The target was a CheW-like domain-containing protein from Wolinella succinogenes.

Target sequence: MKSLHGELSDSKRYLFFFLEGERFGMDISFVQEIVRFQNCIPLPKAPDYFLGMMNLRGKNIPILHLAKRLGFSHEALHDHPVVILAKLQGKEAGLLVDRVDEVGGVGEEILSQGTIHSLCETFTQGIAKDQHLQKAVILLKTEALLEDLALDTKQTTSPL

Starting nanobody, numbered sequentially along the chain: QVQLVESGGGLVQPRGSLRLSCAASGFYSGIILFSWYRQAPGKEREMVSTIILIDDTKNYSDSVKGRFTISRDNAKNTVYLHMNSLKPEDTAVYYCNAVLGKREPWGQGTQVTVSS

Backbone model:
Amino acid sequence: MKSLHGELSDSKRYLFFFLEGERFGMDISFVQEIVRFQNCIPLPKAPDYFLGMMNLRGKNIPILHLAKRLGFSHEALHDHPVVILAKLQGKEAGLLVDRVDEVGGVGEEILSQGTIHSLCETFTQGIAKDQHLQKAVILLKTEALLEDLALDTKQTTSPL
Amino acid sequence: QVQLVESGGGLVQPRGSLRLSCAASGFYSGIILFSWYRQAPGKEREMVSTIILIDDTKNYSDSVKGRFTISRDNAKNTVYLHMNSLKPEDTAVYYCNAVLGKREPWGQGTQVTVSS
Repeated sequence: MKSLHGELSDSKRYLFFFLEGERFGMDISFVQEIVRFQNCIPLPKAPDYFLGMMNLRGKNIPILHLAKRLGFSHEALHDHPVVILAKLQGKEAGLLVDRVDEVGGVGEEILSQGTIHSLCETFTQGIAKDQHLQKAVILLKTEALLEDLALDTKQTTSPL
Repeated sequence: QVQLVESGGGLVQPRGSLRLSCAASGFYSGIILFSWYRQAPGKEREMVSTIILIDDTKNYSDSVKGRFTISRDNAKNTVYLHMNSLKPEDTAVYYCNAVLGKREPWGQGTQVTVSS
């Protein structure tokens, strides 16, 4: 896993998106595609941040309610939520988000990490400034999120 | 794989208008967004505008807001940049870019020259 400081200063590109009014970024290299959220089949006994399995062109993809996973208080679905299909080393999941915004780079870290929620520190790298729009963004540790998801699905016997 | 071909550049007078086109061909399933970038002589390539394909969310750099409009024709797999109120400072090679996960193909660019 690459160091946070080295990654933030390079030409690394991020997909920017929103959760509960907060702007987030994830490394675009994890992103396979963006699709509309569709009904999914719930998983019995799964944590509440697992919405279930969504069928996408014959493939069943586990869908994570990202705001809930990060510790936001309420799960209000937007009118037209989207799913970011993310993949790392054969692990694949859909991340439910409110909407996507842009792709771009980030500058140096502006703030100390972890000031939003204690759970976010597990899955966040820190806060940086978007180079194009000059707005603050919370950077995800996408690899940690996907690795944790594999452990959760294994405990819930999620089919893939 | 995906090929992007820009067209519509040329010489234009100040305060004039121009429409750039970017045609996508080849295998293009899973494109997340299209962007226009530009590069003036001696300067770094900079973002001009983006359009997210899932919902047509559009972004513009501050230098072009209110003057440029990005749009697309999904049936033709074509993205447009409508440039109005052109200034000499808009003189650059304009590049189309697409993002497909890890891949970000670029077009060869089209020259826009605004006479001073």

All structures and effects on binding are a structure prediction model's guesses, presumably sensible ones, and none was measured.

## Variant 1: I52M and T57K

Predicted affinity increased with I52M and T57K in CDR2, and this variant became the incumbent, the basis for further mutations. Binder Thr57 had only grazed target Asp101, whereas the longer, positive Lys57 formed a salt bridge with it. Met52 kept isoleucine's contact with target Val100 but left Asp101. The pose shifted, bringing binder Ile32 against target Ile28 and breaking the hydrogen bond from binder Asn59 to the Asp101 backbone. The salt bridge plausibly helped, although neither mutation was tested alone.

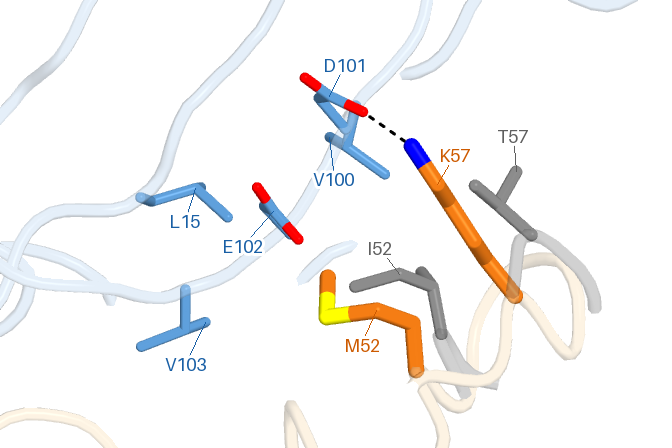
I52M and T57K near target Val100, Asp101 and Glu102, with old side chains in gray, new ones in orange and target residues in blue. Here and below, any dashes link polar atoms that lie close in one sampled model; the text goes by what most predictions agree on, which may be fewer bonds.

## Variant 2: G30D and I32S

The CDR1 pair G30D and I32S was computed to be highly unfavorable. Binder Ile32 had rested against the hydrophobic target residues Ile28, Val31 and Ile34, but the mutated nanobody could not be placed reliably. Small, polar serine presumably left that patch uncovered, and Asp30 may also have been repelled by target Glu33.

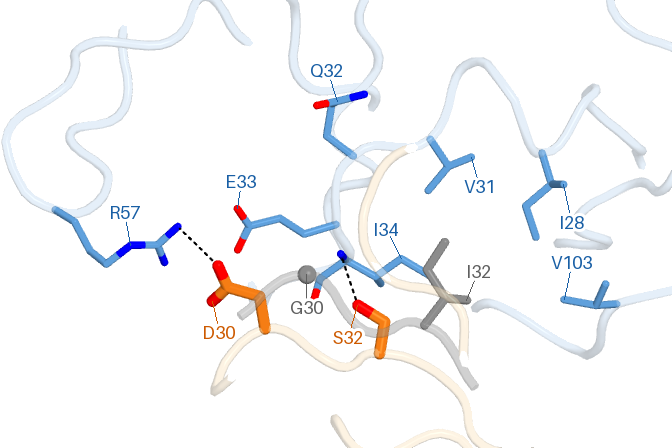
G30D and I32S with target Ile28, Val31, Glu33 and Ile34.

## Variant 3: I54L

With I54L in CDR2, predicted affinity decreased sharply. Leucine still lay against target Ile34, Val35 and Arg36 and also reached Val82, but the backbone hydrogen bond to Arg36 disappeared. Binder Ile32 and Lys102 also lost their packing with target Ile28 and Ser29, respectively. Isoleucine's β-branched shape may have held the backbone in position to bond with this target strand.

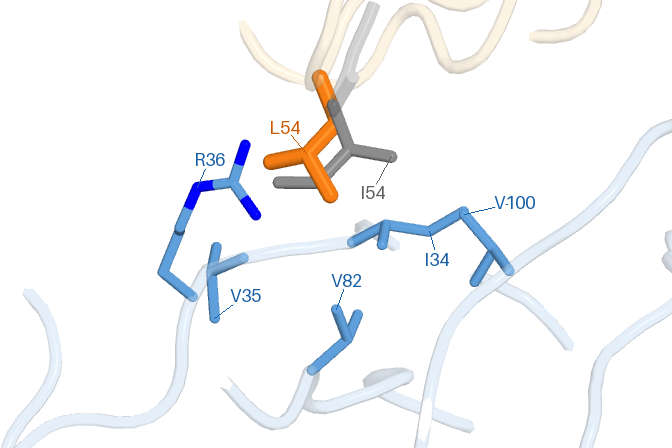
I54L beside target Ile34, Val35, Arg36 and Val82.

## Variant 4: I54E

I54E, at the same CDR2 position, made the nanobody much less likely to bind, by the model. No dependable binding arrangement emerged. Burying a carboxylate beside target Ile34 and Val35 probably cost more than any attraction to target Arg36 could repay.

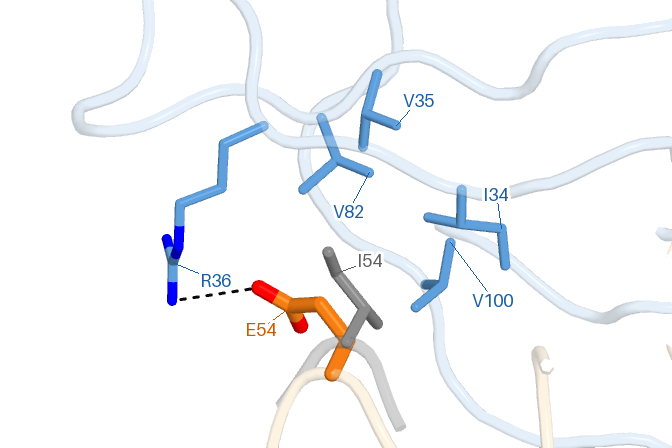
I54E among target Ile34, Val35, Arg36 and Val82.

## Variant 5: G101Q

The CDR3 mutation G101Q was computed to be unfavorable. Glycine had only skimmed target Ile28, Ser29 and Val31, whereas glutamine lay against target Gln32 and hydrogen-bonded to it and to the Ser29 backbone. These added contacts did not explain the decline; the loop may have needed glycine's backbone freedom.

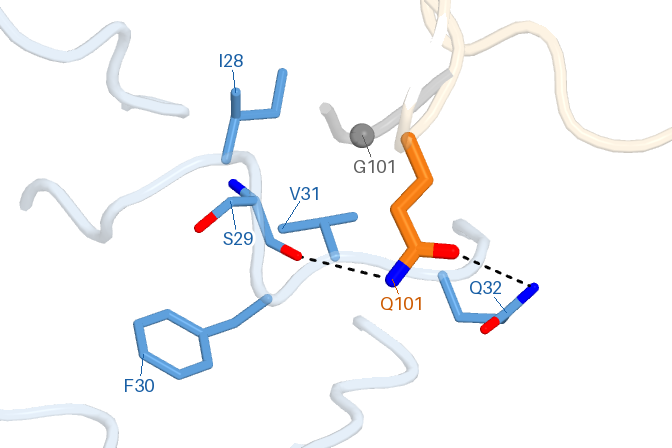
G101Q alongside target Ile28 through Gln32.

## Variant 6: L100Y and E104L

Combining L100Y and E104L in CDR3 greatly decreased predicted affinity. Binder Glu104 had touched target Leu8 and formed a salt bridge with target Arg13, and Leu104 kept neither interaction. Tyr100 replaced a leucine with no lasting target contact and merely brushed target Val31. Loss of the charge pair was the likelier cause, though it was not isolated.

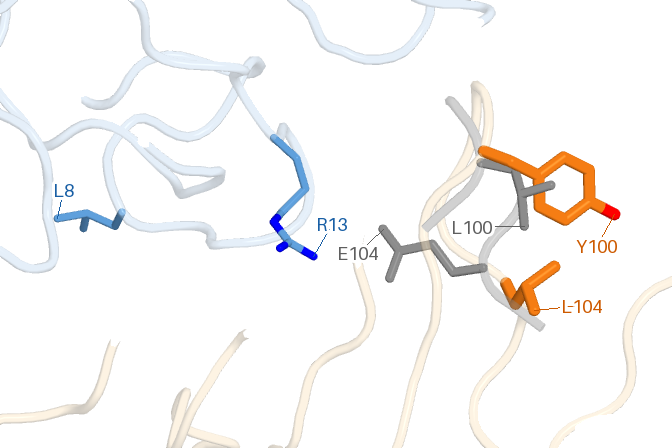
L100Y and E104L with target Leu8 and Arg13.

## Variant 7: I54Y and G101I

A variant carrying I54Y in CDR2 and G101I in CDR3 was far less likely to bind, according to the model. Its position on the target was uncertain. Tyrosine may have been too bulky for the site along target Ile34 to Arg36, and isoleucine may have constrained CDR3 where glycine had been flexible.

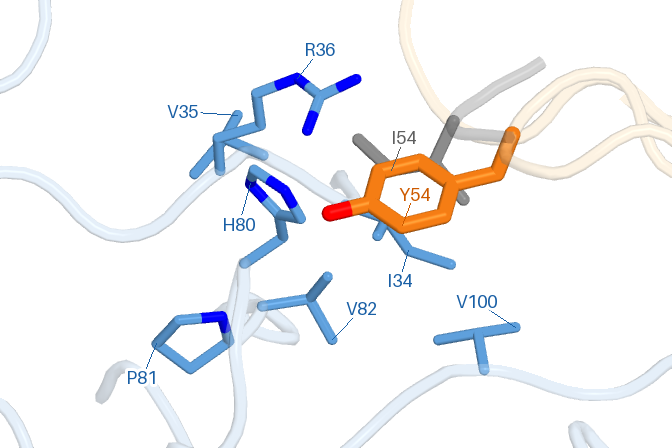
I54Y near target Ile34, Val35, Arg36 and Val82.

## Variant 8: M52R

M52R in CDR2 was computed to be strongly unfavorable. Methionine had leaned on target Val100, while arginine yielded no trustworthy complex. Despite the nearby acidic target residues Asp101 and Glu102, this position appeared to suit a nonpolar side chain such as methionine or the original isoleucine.

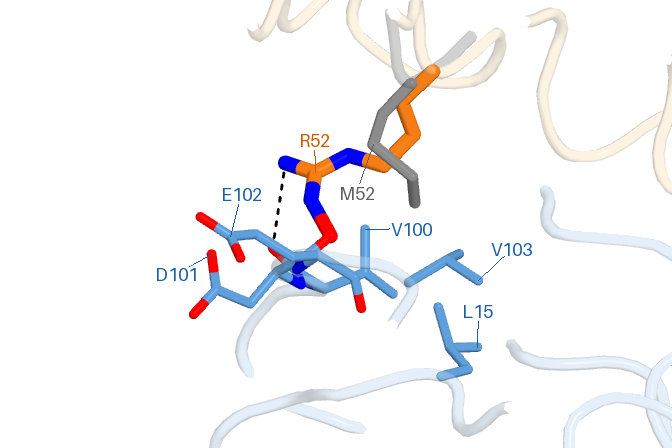
M52R with target Leu15 and Val100 through Val103.

## Variant 9: G30L

Predicted affinity decreased with G30L in CDR1. Glycine had made glancing contact with target Gln32 and Glu33, and leucine pressed against Glu33. A hydrophobic side chain there may have screened the carboxylate from water without supplying a polar partner.

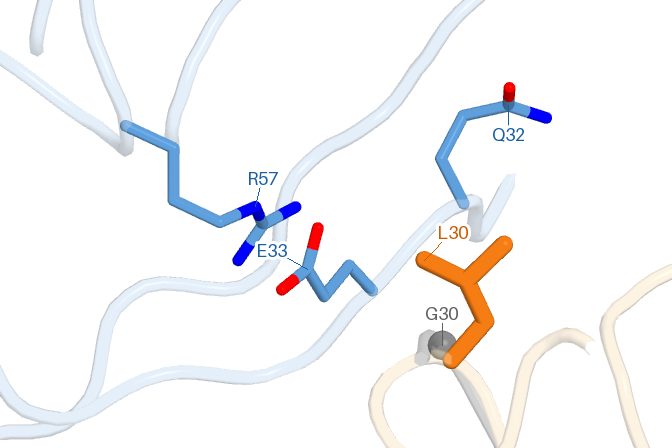
G30L beside target Gln32, Glu33 and Arg57.

## Variant 10: K57R and N59V

Together, K57R and N59V in CDR2 were computed to be unfavorable. Binder Arg57 lay against target Asp101 and hydrogen-bonded to its backbone, but did not reproduce lysine's salt bridge. Val59 lost asparagine's faint contact with target Glu102, and binder Met52 came away from target Val100. Keeping the positive charge thus did not preserve the charge pair, although either mutation could have caused the decline.

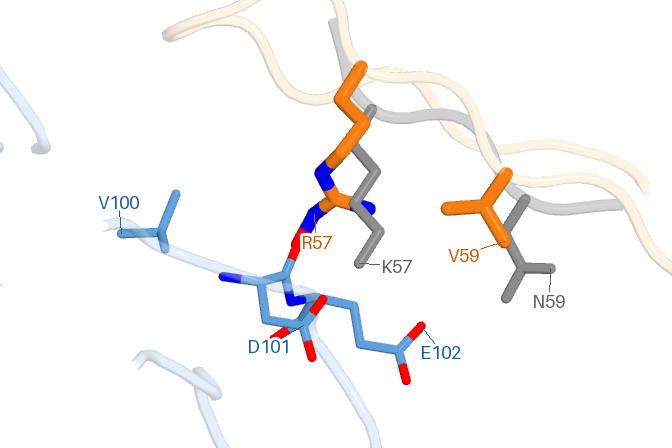
K57R and N59V near target Val100, Asp101 and Glu102.

## Variant 11: S29N and G30R

S29N and G30R in CDR1 made the nanobody more likely to bind, by the model, and both were carried forward. Binder Ser29 had only brushed target Arg57, whereas Asn29 hydrogen-bonded to target Glu33. Binder Arg30 sat near target Arg57, a normally repulsive pairing. The pose also shifted, and binder Lys57 gained a hydrogen bond to the backbone of target Asp101. The new bonds may have outweighed the repulsion, but neither mutation could be credited separately.

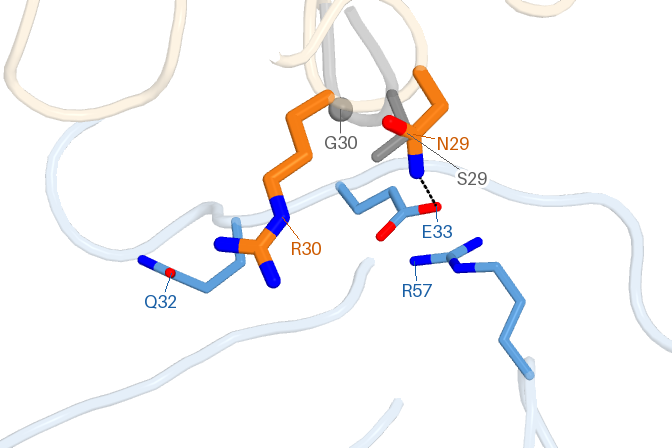
S29N and G30R with target Gln32, Glu33 and Arg57.

## Variant 12: I32L and L33P

Introducing I32L and L33P into CDR1 caused a large decrease in predicted affinity. Binder Ile32 had covered target Ile28, Val31 and Ile34, and Leu33 had met target Val103; afterward, the model found no convincing placement. Proline, which restricts the backbone and lacks an amide hydrogen, may have distorted this segment, and leucine may have fitted position 32 poorly.

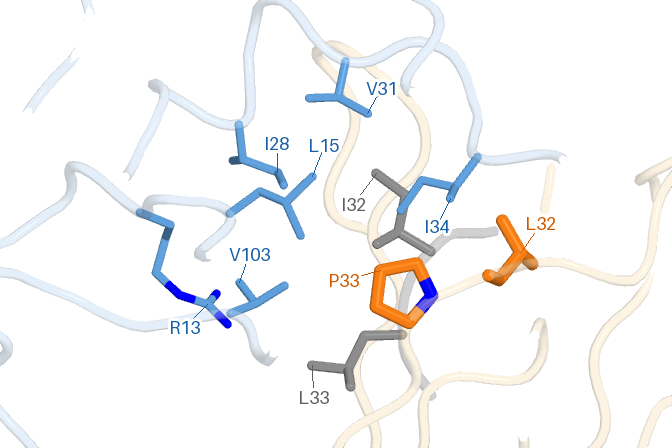
I32L and L33P among target Ile28, Val31, Ile34 and Val103.

## Variant 13: R103S

R103S in CDR3 was computed to be favorable and entered the incumbent. Neither arginine nor serine contacted the target consistently, so direct contacts offered no explanation. An indirect effect on loop shape or overall charge was possible.

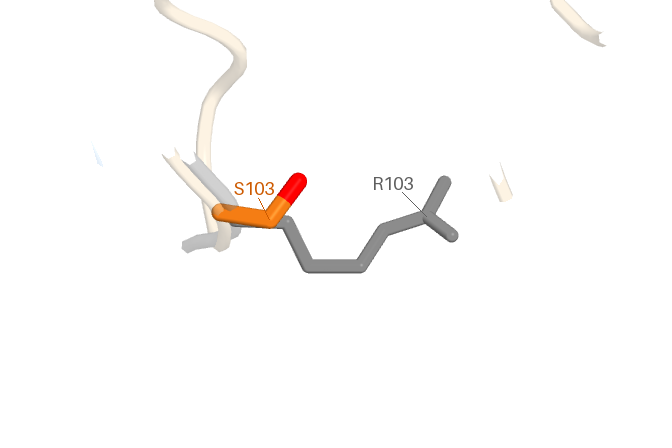
R103S, with no target residue near enough to be shown.

## Variant 14: R30L and I54M

Predicted affinity decreased steeply when R30L in CDR1 was paired with I54M in CDR2. Binder position 30 traded contact with target Gln32 for Glu33. Met54 retained isoleucine's packing partners and added target Val100, but lost the backbone hydrogen bond to target Arg36. A regained hydrogen bond between binder Asn29 and target Glu33 did not compensate. The earlier G30L and I54L results suggested that both mutations could have contributed.

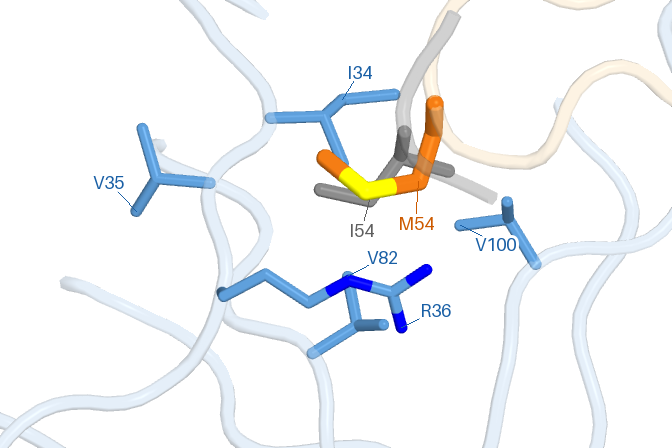
I54M beside target Ile34, Val35, Arg36, Val82 and Val100.

## Variant 15: N29D and K102H

With N29D in CDR1 and K102H in CDR3, the model judged the nanobody less likely to bind. Binder Asn29 touched target Glu33 only lightly in the incumbent, and aspartate brought a negative charge close to that acid. His102 kept lysine's hydrogen bond to the backbone of target Ser29 and also nestled against that residue. Repulsion at Asp29 was therefore the more plausible cause.

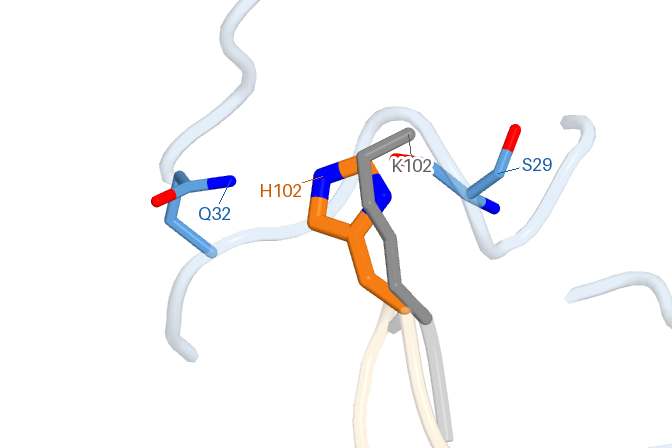
K102H near target Ser29 and Gln32.

## Variant 16: Y28I

Y28I in CDR1 left predicted affinity essentially unchanged and was not retained. Neither tyrosine nor isoleucine engaged the target persistently, consistent with a position outside the interface.

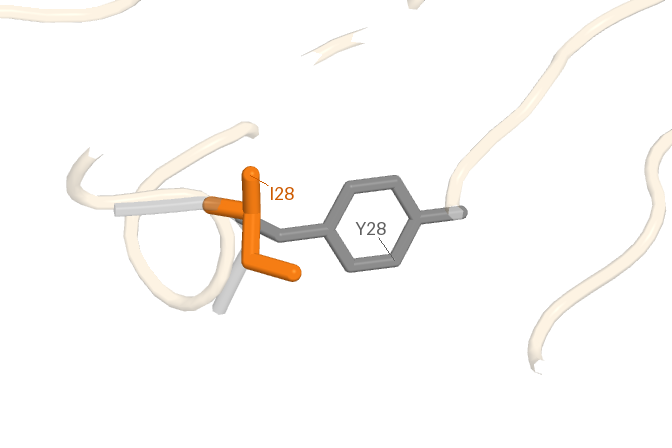
Y28I, with no target residue within drawing range.

## Variant 17: D55N and K58T

The CDR2 mutations D55N and K58T were computed to be roughly neutral, so the incumbent stood. Binder Asp55 had grazed target Arg36 and Val100, whereas Asn55 hydrogen-bonded to the Val100 backbone; position 58 had no stable contact either way. Binder Met52 reached target Val103, Ile54 reached target Val100, and Lys57 added a salt bridge with target Glu102. The contacts did not reveal why these additions brought no predicted gain.

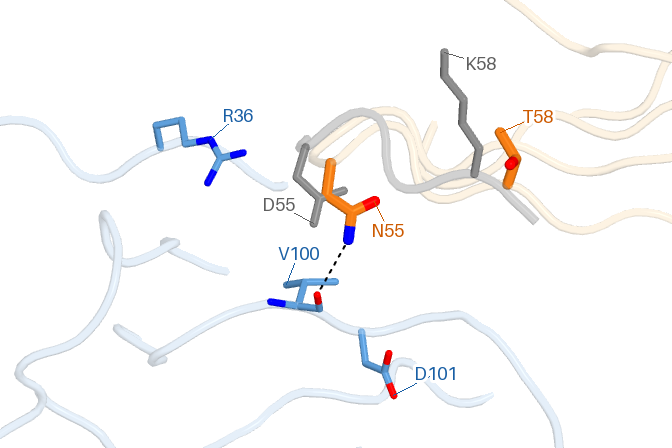
D55N and K58T with target Arg36, Val100 and Asp101.

## The final design and the target's preferences

The best design was variant 13, which carried S29N, G30R, I52M, T57K and R103S. By the model, it was far more likely to bind than the starting nanobody, and its interface was predicted with confidence.

Final sequence: QVQLVESGGGLVQPRGSLRLSCAASGFYNRIILFSWYRQAPGKEREMVSTIMLIDDKKNYSDSVKGRFTISRDNAKNTVYLHMNSLKPEDTAVYYCNAVLGKSEPWGQGTQVTVSS

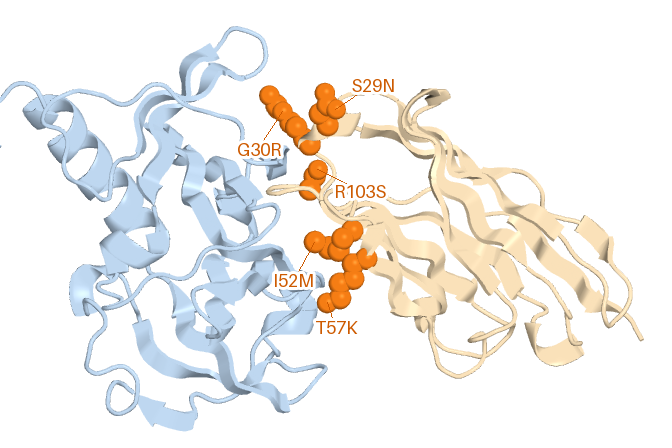
The whole final complex, with the target in pale blue, the binder in pale orange and side chains that differ from the start as orange spheres.

The predictions favored a hydrophobic center of well-matched shape: binder Ile32 against target Ile28, Val31 and Ile34, Leu33 against target Val103, and Met52 against target Val100 and Glu102. At binder position 54 they favored isoleucine, which lay against target Ile34, Val35, Arg36 and Val82 while making a backbone hydrogen bond to Arg36. Even leucine was a poor substitute.

Around this center, the model preferred complementary charges, with binder Lys57 paired to target Asp101 and Glu104 to target Arg13, while binder Lys102 bonded to the backbone of target Ser29. It also favored the polar pair Asn29 and Arg30 in CDR1, near target Gln32 and Glu33, and Gly101 and Ser103 in CDR3.

The predictions argued against putting charge into the hydrophobic center or leucine at binder position 30. Less certainly, because the mutations came in pairs, they argued against acids near target Glu33, proline at binder position 33 and giving up the salt bridges. Extra contacts alone were an unreliable guide to predicted affinity.